Q: The target is an RNA-binding protein from Chitinophagaceae, possibly a single domain of it.

Target sequence: MRLVIYHLDAVVDQEALAAHFTSYGPVASAEIAQDAFTGLSRGFGYVELGDAEGQRAIEALNGSTWHGHSIVVEEAPEVRVQKGSYKVGNGAVWTPRTRRR

Starting binder: SLRERLRRELMRFFRREYYRALRRAKRLGASPREALRIMREARDRVYKEVERVLDRVEDDDIALAVYEEIDDAIVRQFGPFEDPRETEFLLAQ

Folding the sequences together gives this model.
Amino acid sequence: MRLVIYHLDAVVDQEALAAHFTSYGPVASAEIAQDAFTGLSRGFGYVELGDAEGQRAIEALNGSTWHGHSIVVEEAPEVRVQKGSYKVGNGAVWTPRTRRR
Amino acid sequence: SLRERLRRELMRFFRREYYRALRRAKRLGASPREALRIMREARDRVYKEVERVLDRVEDDDIALAVYEEIDDAIVRQFGPFEDPRETEFLLAQ
């Protein structure tokens, strides 16, 4: 189960996020959305847990206070991930104009 | 090198458009939903310019390598922008 967490304080990094969820089960991944130019947090992140563990984490943590903020913990929407591609227009992926290999 | 120069120029353009859009959203007093729309439109403008510039590059390997680097950075910086709550933190900054 992939969780999204909103309203994260700027001090929360990837390690802190993972550690906060560890009591519910093994954390397969944790990620903070970051500004690529400054490295500063964008105030939300993701954690991946087992399905039962994620459900318990939602029930326990959604609406809780962490670093002075009432955080939101929800199941992240299912995303069919081709990593790194947000297409423009009709969904066509850019390719070199006249050259293909 | 050409690859490094293209990357720097396109990243500079990307950074400028991102923060210009964010400042516009703040100046307008945009709601989280309106800010989401503004930032998605900026993302679209960045992709269009990246594609326009790279269409002129004759070396396909260089063009593709630069595109993949910039696309990865755009994805990380703009996020998915699928939920207005993604913009709430940005508007509060």

A: All structures and binding changes here are computed predictions, not measurements.

Q: In which direction does L54I push predicted binding?

A: Downward. Like Leu54, isoleucine lies against the target's Trp94, but contacts with the target's Tyr86, Val88 and Pro96 disappear elsewhere. Branching closer to the backbone may change how this helix sits. The starting design remains the incumbent.

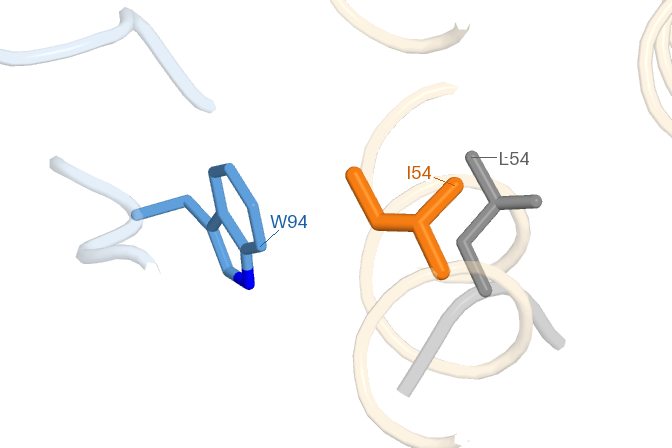
L54I near the target's Trp94, with the old side chain gray, the new one orange and target residues blue. The close-ups each come from a single predicted structure, whose polar contacts are dashed; the description keeps to bonds found in a majority of the models.

Q: Does Y67W+Q77W represent a predicted improvement?

A: No, a regression. Trp67 keeps tyrosine's contact with the target's Trp94 and adds Lys83 and Val93. However, Gln77 hydrogen-bonds to the target's Asp35, Ala36 and Arg42 and touches Phe37, whereas Trp77 merely rests on Ala36. Losing that polar network is a plausible cost, though the replacements are not separated.

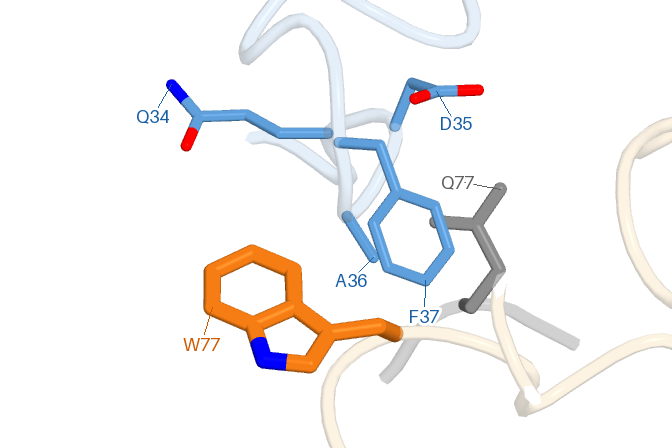
Q77W beside the target's Gln34, Asp35, Ala36 and Phe37.

Q: After K48R+L90Y, how well does the binder bind?

A: Probably about as well as before. Neither side chain at 48 steadily meets the target. Leu90 only grazes the target's Arg42, while Tyr90 leans on it and hydrogen-bonds to Asp35. The binder's Gln77 and Phe81 lose contacts, perhaps cancelling the gain, and the pair is dropped.

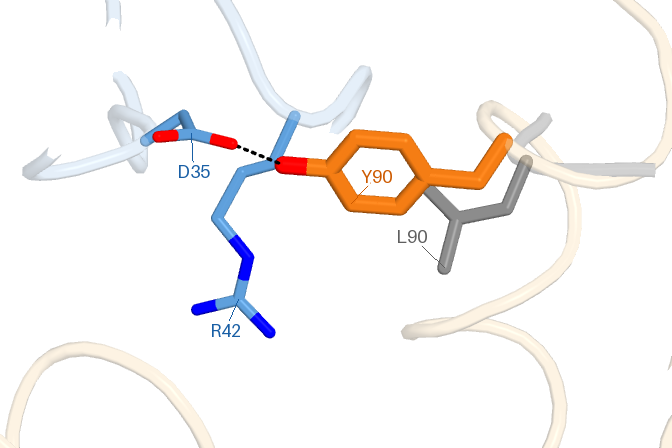
L90Y with the target's Asp35 and Arg42.

Q: Can L54R out-bind the incumbent in the predictions?

A: No, it falls short. Leu54 offers the target's Trp94 a nonpolar surface, which a long, charged arginine may struggle to replace. The variant has no reliably predicted placement, so its contacts cannot confirm that.

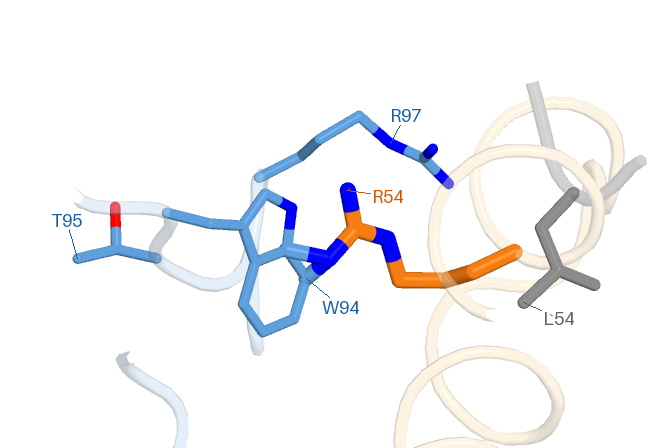
L54R near the target's Trp94, Thr95 and Arg97.

Q: Is P80L predicted to harm or help the complex?

A: Neither; it is roughly neutral. In the binder's third helix, Pro80 touches the target's Tyr86, while leucine meets Arg42 and Phe44 instead. Other contacts around Arg42 come and go, suggesting an even trade. Proline stays.

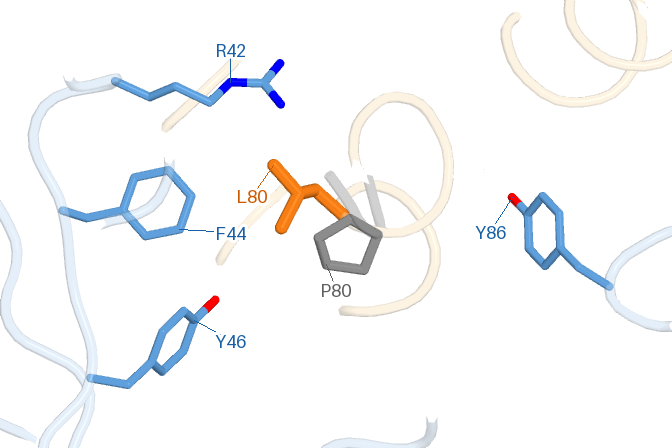
P80L among the target's Arg42, Phe44, Tyr46 and Tyr86.

Q: Which way does Y67M+F89Q move predicted binding?

A: Upward, making this the incumbent. Flexible, nonpolar Met67 reaches the target's Tyr86 as well as Trp94, tyrosine's partner. In the fourth helix, Gln89 exchanges phenylalanine's contacts with the target's Arg42 and Gly43 for contact with Tyr6 and a hydrogen bond to His7. The whole pose shifts, so neither replacement can take sole credit.

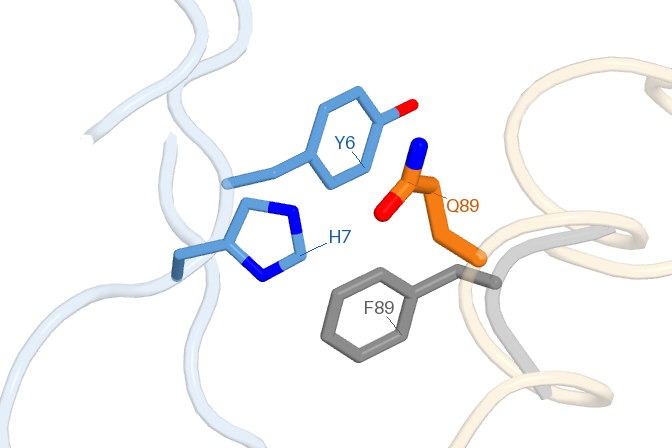
F89Q by the target's Tyr6 and His7, with the old binder laid onto the new pose.

Q: Is Y47W+L90Y an improvement in the predictions?

A: No, a large regression. In the incumbent, Tyr47 rests against the target's Tyr86 and Leu90 against its Phe44. Bulkier replacements may crowd either site, but the variant settles into no trustworthy pose, leaving the cause uncertain.

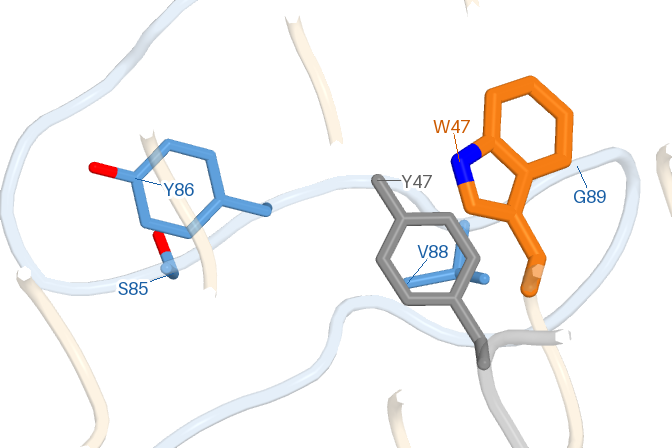
Y47W near the target's Ser85, Tyr86, Val88 and Gly89.

Q: How well does the binder bind after Q77R+Q89F?

A: Probably far less well. Arg77 gives up glutamine's contacts with the target's Ala36, Phe37 and Arg42 for a backbone hydrogen bond with Gln34. Phe89 leaves the target's Tyr6 and His7 for Ala10, Arg42 and Gly43, and the pose shifts. As with tryptophan, a larger residue at 77 may disrupt a snug polar fit, though again it is not changed alone.

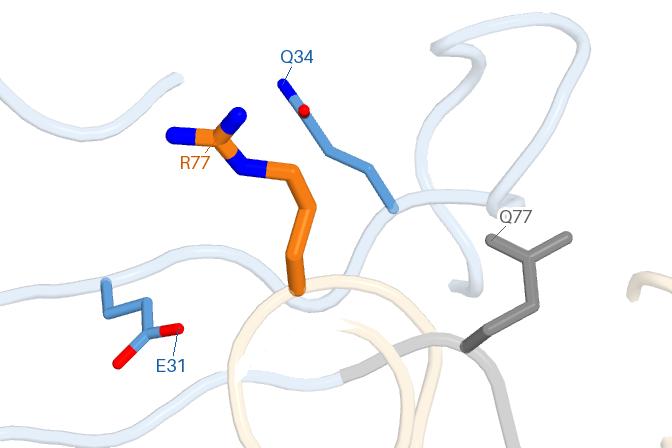
Q77R near the target's Glu31 and Gln34, with the old binder laid onto the new pose.

Q: Can D71S+E86L beat the incumbent's predicted binding?

A: Yes, and it takes over. Ser71 touches the target's Tyr86, as aspartate does. The binder's Glu86 hydrogen-bonds to the target's Tyr46, whereas Leu86 nestles against Tyr6 and Phe44. Leucine plausibly suits these aromatic strand residues better than a charge, though serine may contribute too.

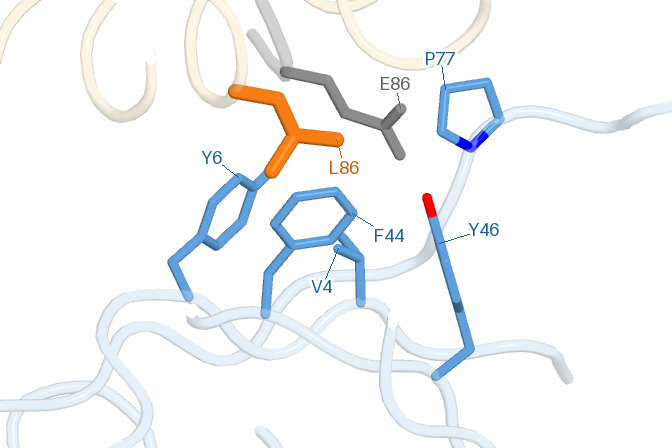
E86L among the target's Val4, Tyr6, Phe44, Tyr46 and Pro77.

Q: Is Q89F, by itself, predicted to be harmful or helpful?

A: Helpful, and it is carried forward. Gln89 hydrogen-bonds to the target's His7 and the backbone of Arg42 and Gly43. The restored phenylalanine instead fits against Tyr6, His7, Gly43 and Phe44. With Leu86 now nearby, covering this aromatic patch seems worth more than those hydrogen bonds.

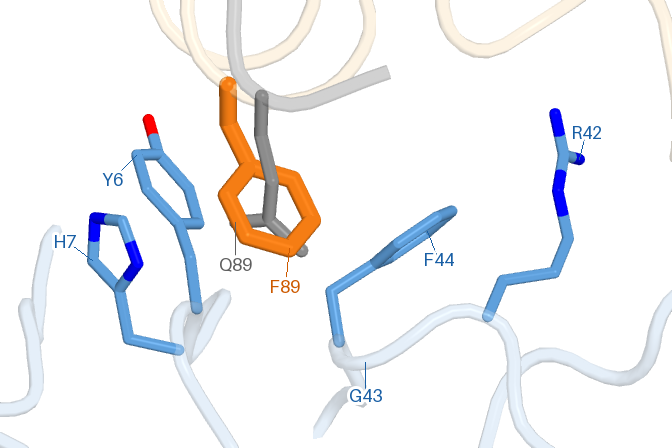
Q89F with the target's Tyr6, His7, Arg42, Gly43 and Phe44.

Q: Where does D83N push predicted binding?

A: Nowhere; it stays put. Asp83, in a binder loop, touches the target's Pro77, and asparagine only brushes it. The charge seems unimportant, and the incumbent stands.

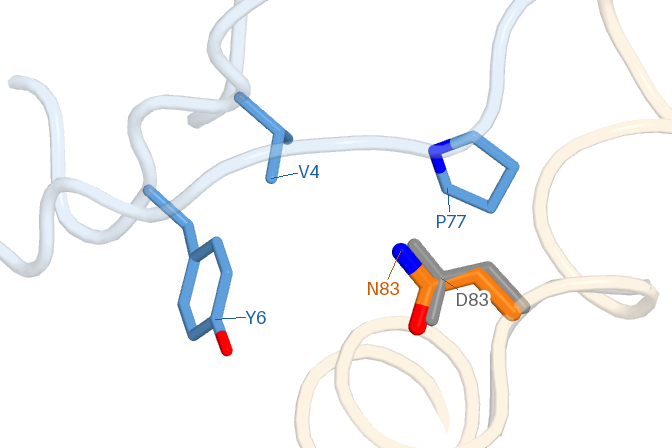
D83N near the target's Val4, Tyr6 and Pro77.

Q: Does Y47Q+F89K improve predicted binding?

A: No, it is a large regression. Position 47 only skims the target with either residue. Lys89 abandons phenylalanine's patch apart from a faint touch of the target's His7, and the binder's Gln93 loses its hydrogen bond to the target's Arg42 backbone. Trading the ring for a charge is the likelier cause.

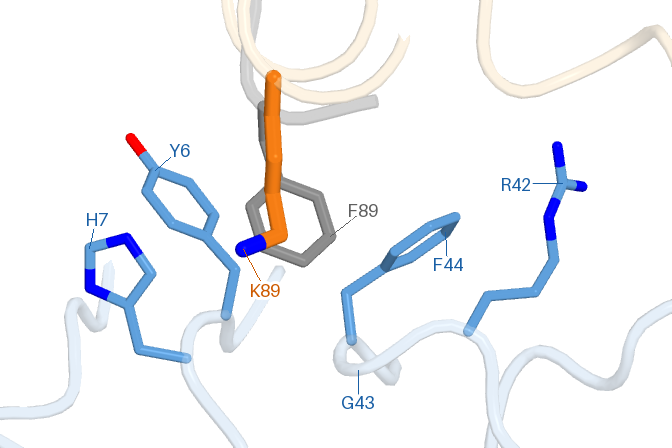
F89K with the target's Tyr6, His7, Arg42, Gly43 and Phe44.

Q: After V57A+F89L, how well does the binder bind?

A: Probably less well than before. Position 57, in a loop, has no lasting target contact either way. Leu89 loses the target's Tyr6 and only grazes His7, Arg42, Gly43 and Phe44. Being nonpolar may not suffice without a ring's breadth, although an indirect effect of Ala57 remains possible.

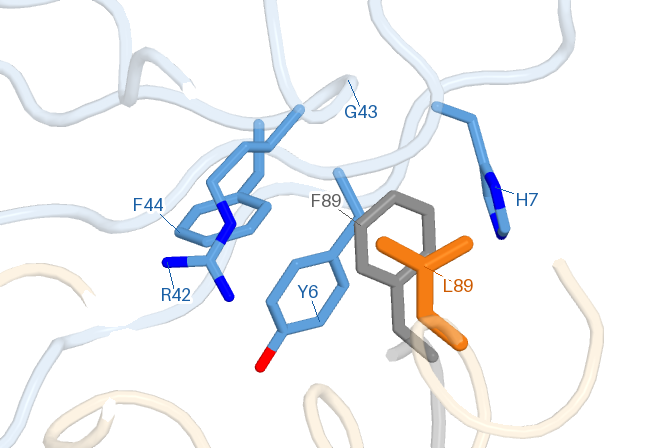
F89L beside the target's Tyr6, His7, Arg42, Gly43 and Phe44.

Q: Can F14Y+L86Y out-bind the incumbent in the predictions?

A: No, it falls far short. In the first helix, Tyr14 keeps phenylalanine's contact with the target's Phe37. Tyrosine at binder position 86 keeps the target's Tyr6 but swaps Phe44 for Val4. The pose shifts, and the binder's Phe89 loses Tyr6 and Phe44, so the added bulk may be dislodging its neighbor.

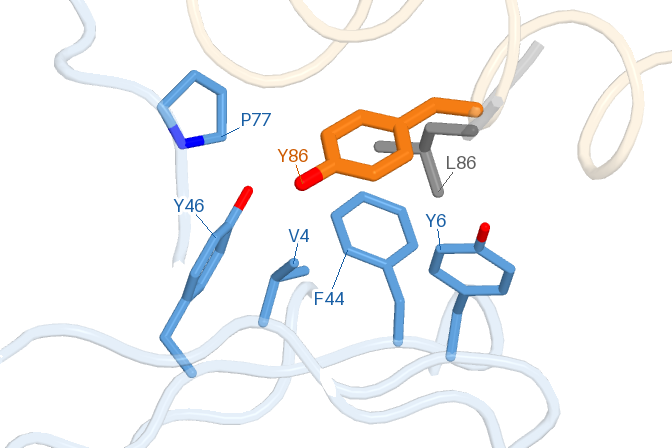
L86Y among the target's Val4, Tyr6, Phe44, Tyr46 and Pro77.

Q: Is E51V+F89H expected to harm or help the complex?

A: Harm it. Val51 touches the target's Trp94, as glutamate does. His89 retains the target's Tyr6 and His7 but loses Gly43 and Phe44. A smaller, more polar ring may cover the patch less well, though valine could share the blame.

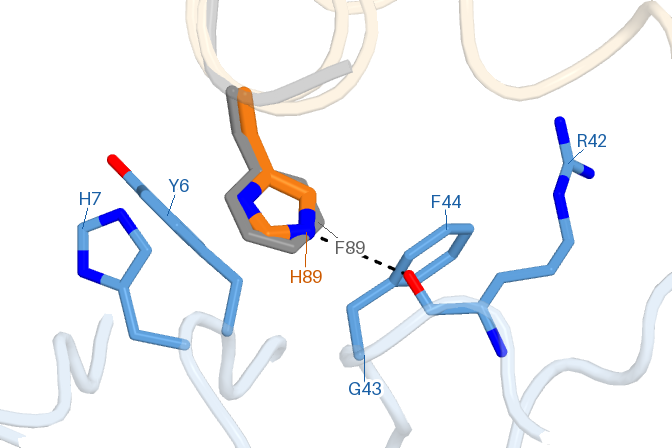
F89H with the target's Tyr6, His7, Arg42, Gly43 and Phe44.

Q: In which direction does F14Y+L86A send predicted binding?

A: Steeply downward. Tyr14 again meets the target's Phe37. Ala86 makes a backbone hydrogen bond to the target's Tyr6 but lacks leucine's side-chain contacts with Tyr6 and Phe44. Position 86 may need a medium-sized residue, but this trial and the L86Y one both contain F14Y, whose hydroxyl could contribute to both losses.

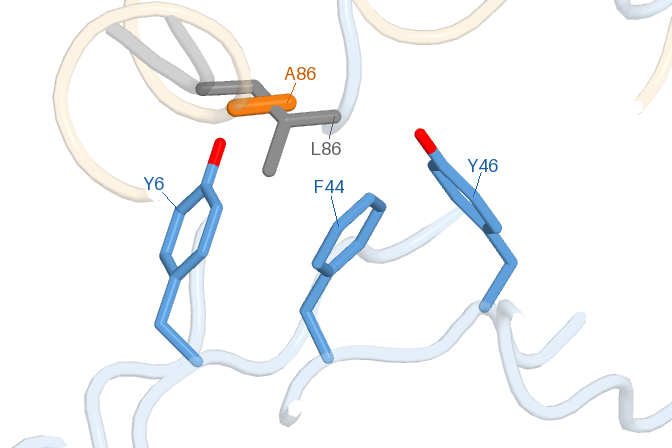
L86A near the target's Tyr6, Phe44 and Tyr46.

Q: Does Y19F+E82Q represent a predicted improvement?

A: No; binding comes out neither better nor worse, and the pair is set aside. Phe19 keeps tyrosine's contact with the target's Phe37 but cannot hydrogen-bond to Asp35. Gln82 reaches the target's Val79, where glutamate has no steady partner.

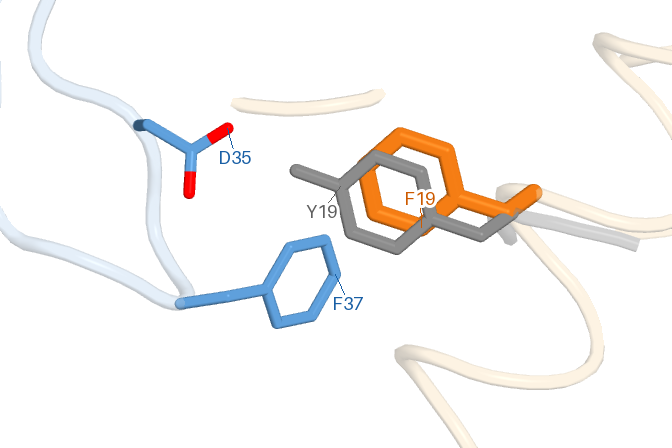
Y19F beside the target's Asp35 and Phe37.

Q: With E82Q alone, how well does the binder bind?

A: Probably about as well as the incumbent, which stays. Gln82 only brushes the target's Val79. It is therefore unlikely to have masked a loss in the previous trial, suggesting that the binder's Tyr19 hydroxyl is dispensable.

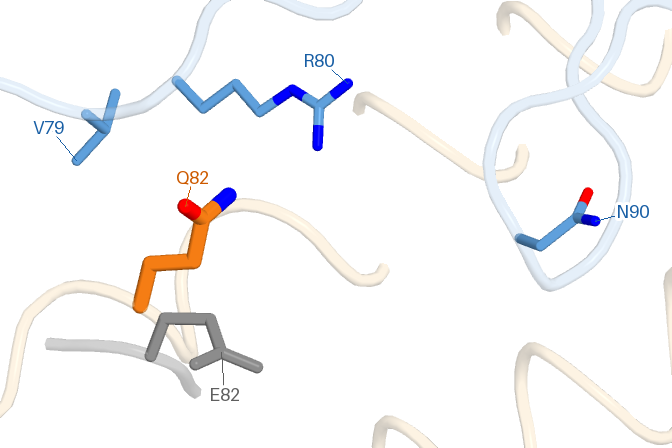
E82Q near the target's Val79, Arg80 and Asn90.

Q: Can L64A surpass the incumbent's predicted binding?

A: No, it ties and is not kept. Leu64 lies against the target's Pro96, while alanine makes only glancing contact with Trp94 and Pro96. The binder's Ser71 and Val75 gain contacts, which may compensate.

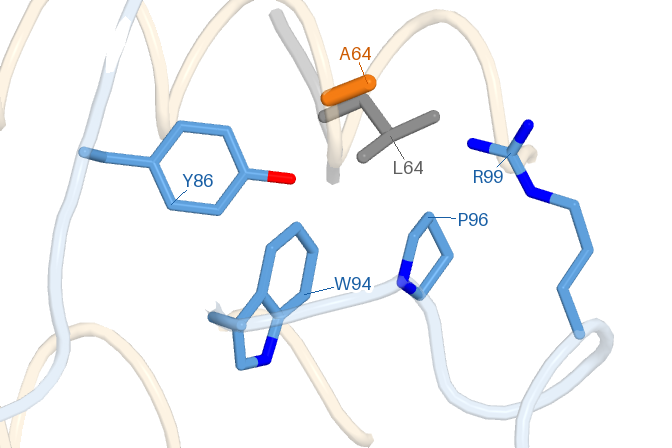
L64A near the target's Tyr86, Trp94, Pro96 and Arg99.

Q: Which design is best overall?

A: The one carrying Y67M, D71S and E86L, with the original Phe89 restored. It is predicted to bind far better than the starting design, with a confidently modelled interface.

Final sequence: SLRERLRRELMRFFRREYYRALRRAKRLGASPREALRIMREARDRVYKEVERVLDRVEDDDIALAVMEEISDAIVRQFGPFEDPRLTEFLLAQ

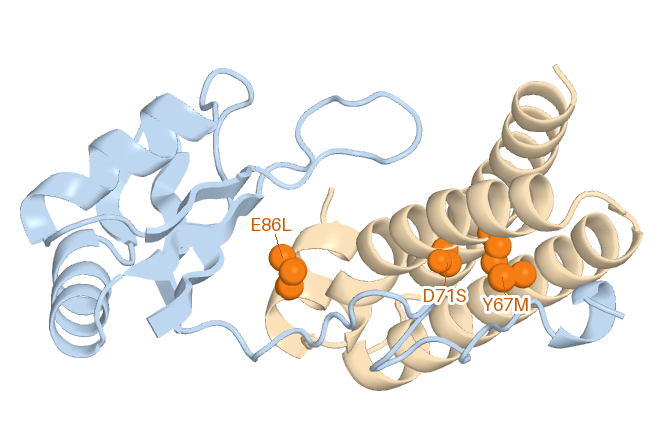
The final complex, with the target pale blue, the binder pale orange and side chains that differ from the start as orange spheres.

Q: What does this target want from a binder?

A: The predictions favor nonpolar cover over the target's Tyr6, His7 and Phe44, supplied by binder Leu86 and Phe89, with Arg85 forming a salt bridge to the target's Glu74. Phe89 has the clearest support. Variants with lysine, leucine or histidine there, or tyrosine or alanine at 86, all fare worse, though each carries another replacement.

Around the target's Phe37, the favored design places Met11, Phe14, Arg15, Tyr18 and Tyr19, while Gln77 hydrogen-bonds to the target's Asp35, Ala36 and Arg42. Bulkier residues at 77 and tyrosine at 14 appear only in poorer variants and are best avoided.

Toward the target's Tyr86 and Trp94, the predictions favor flexible Met67 and small Ser71, although neither is tested alone. They also prefer leucine at binder position 54 to isoleucine or arginine. Binder positions 19, 64, 82 and 83 appear more forgiving.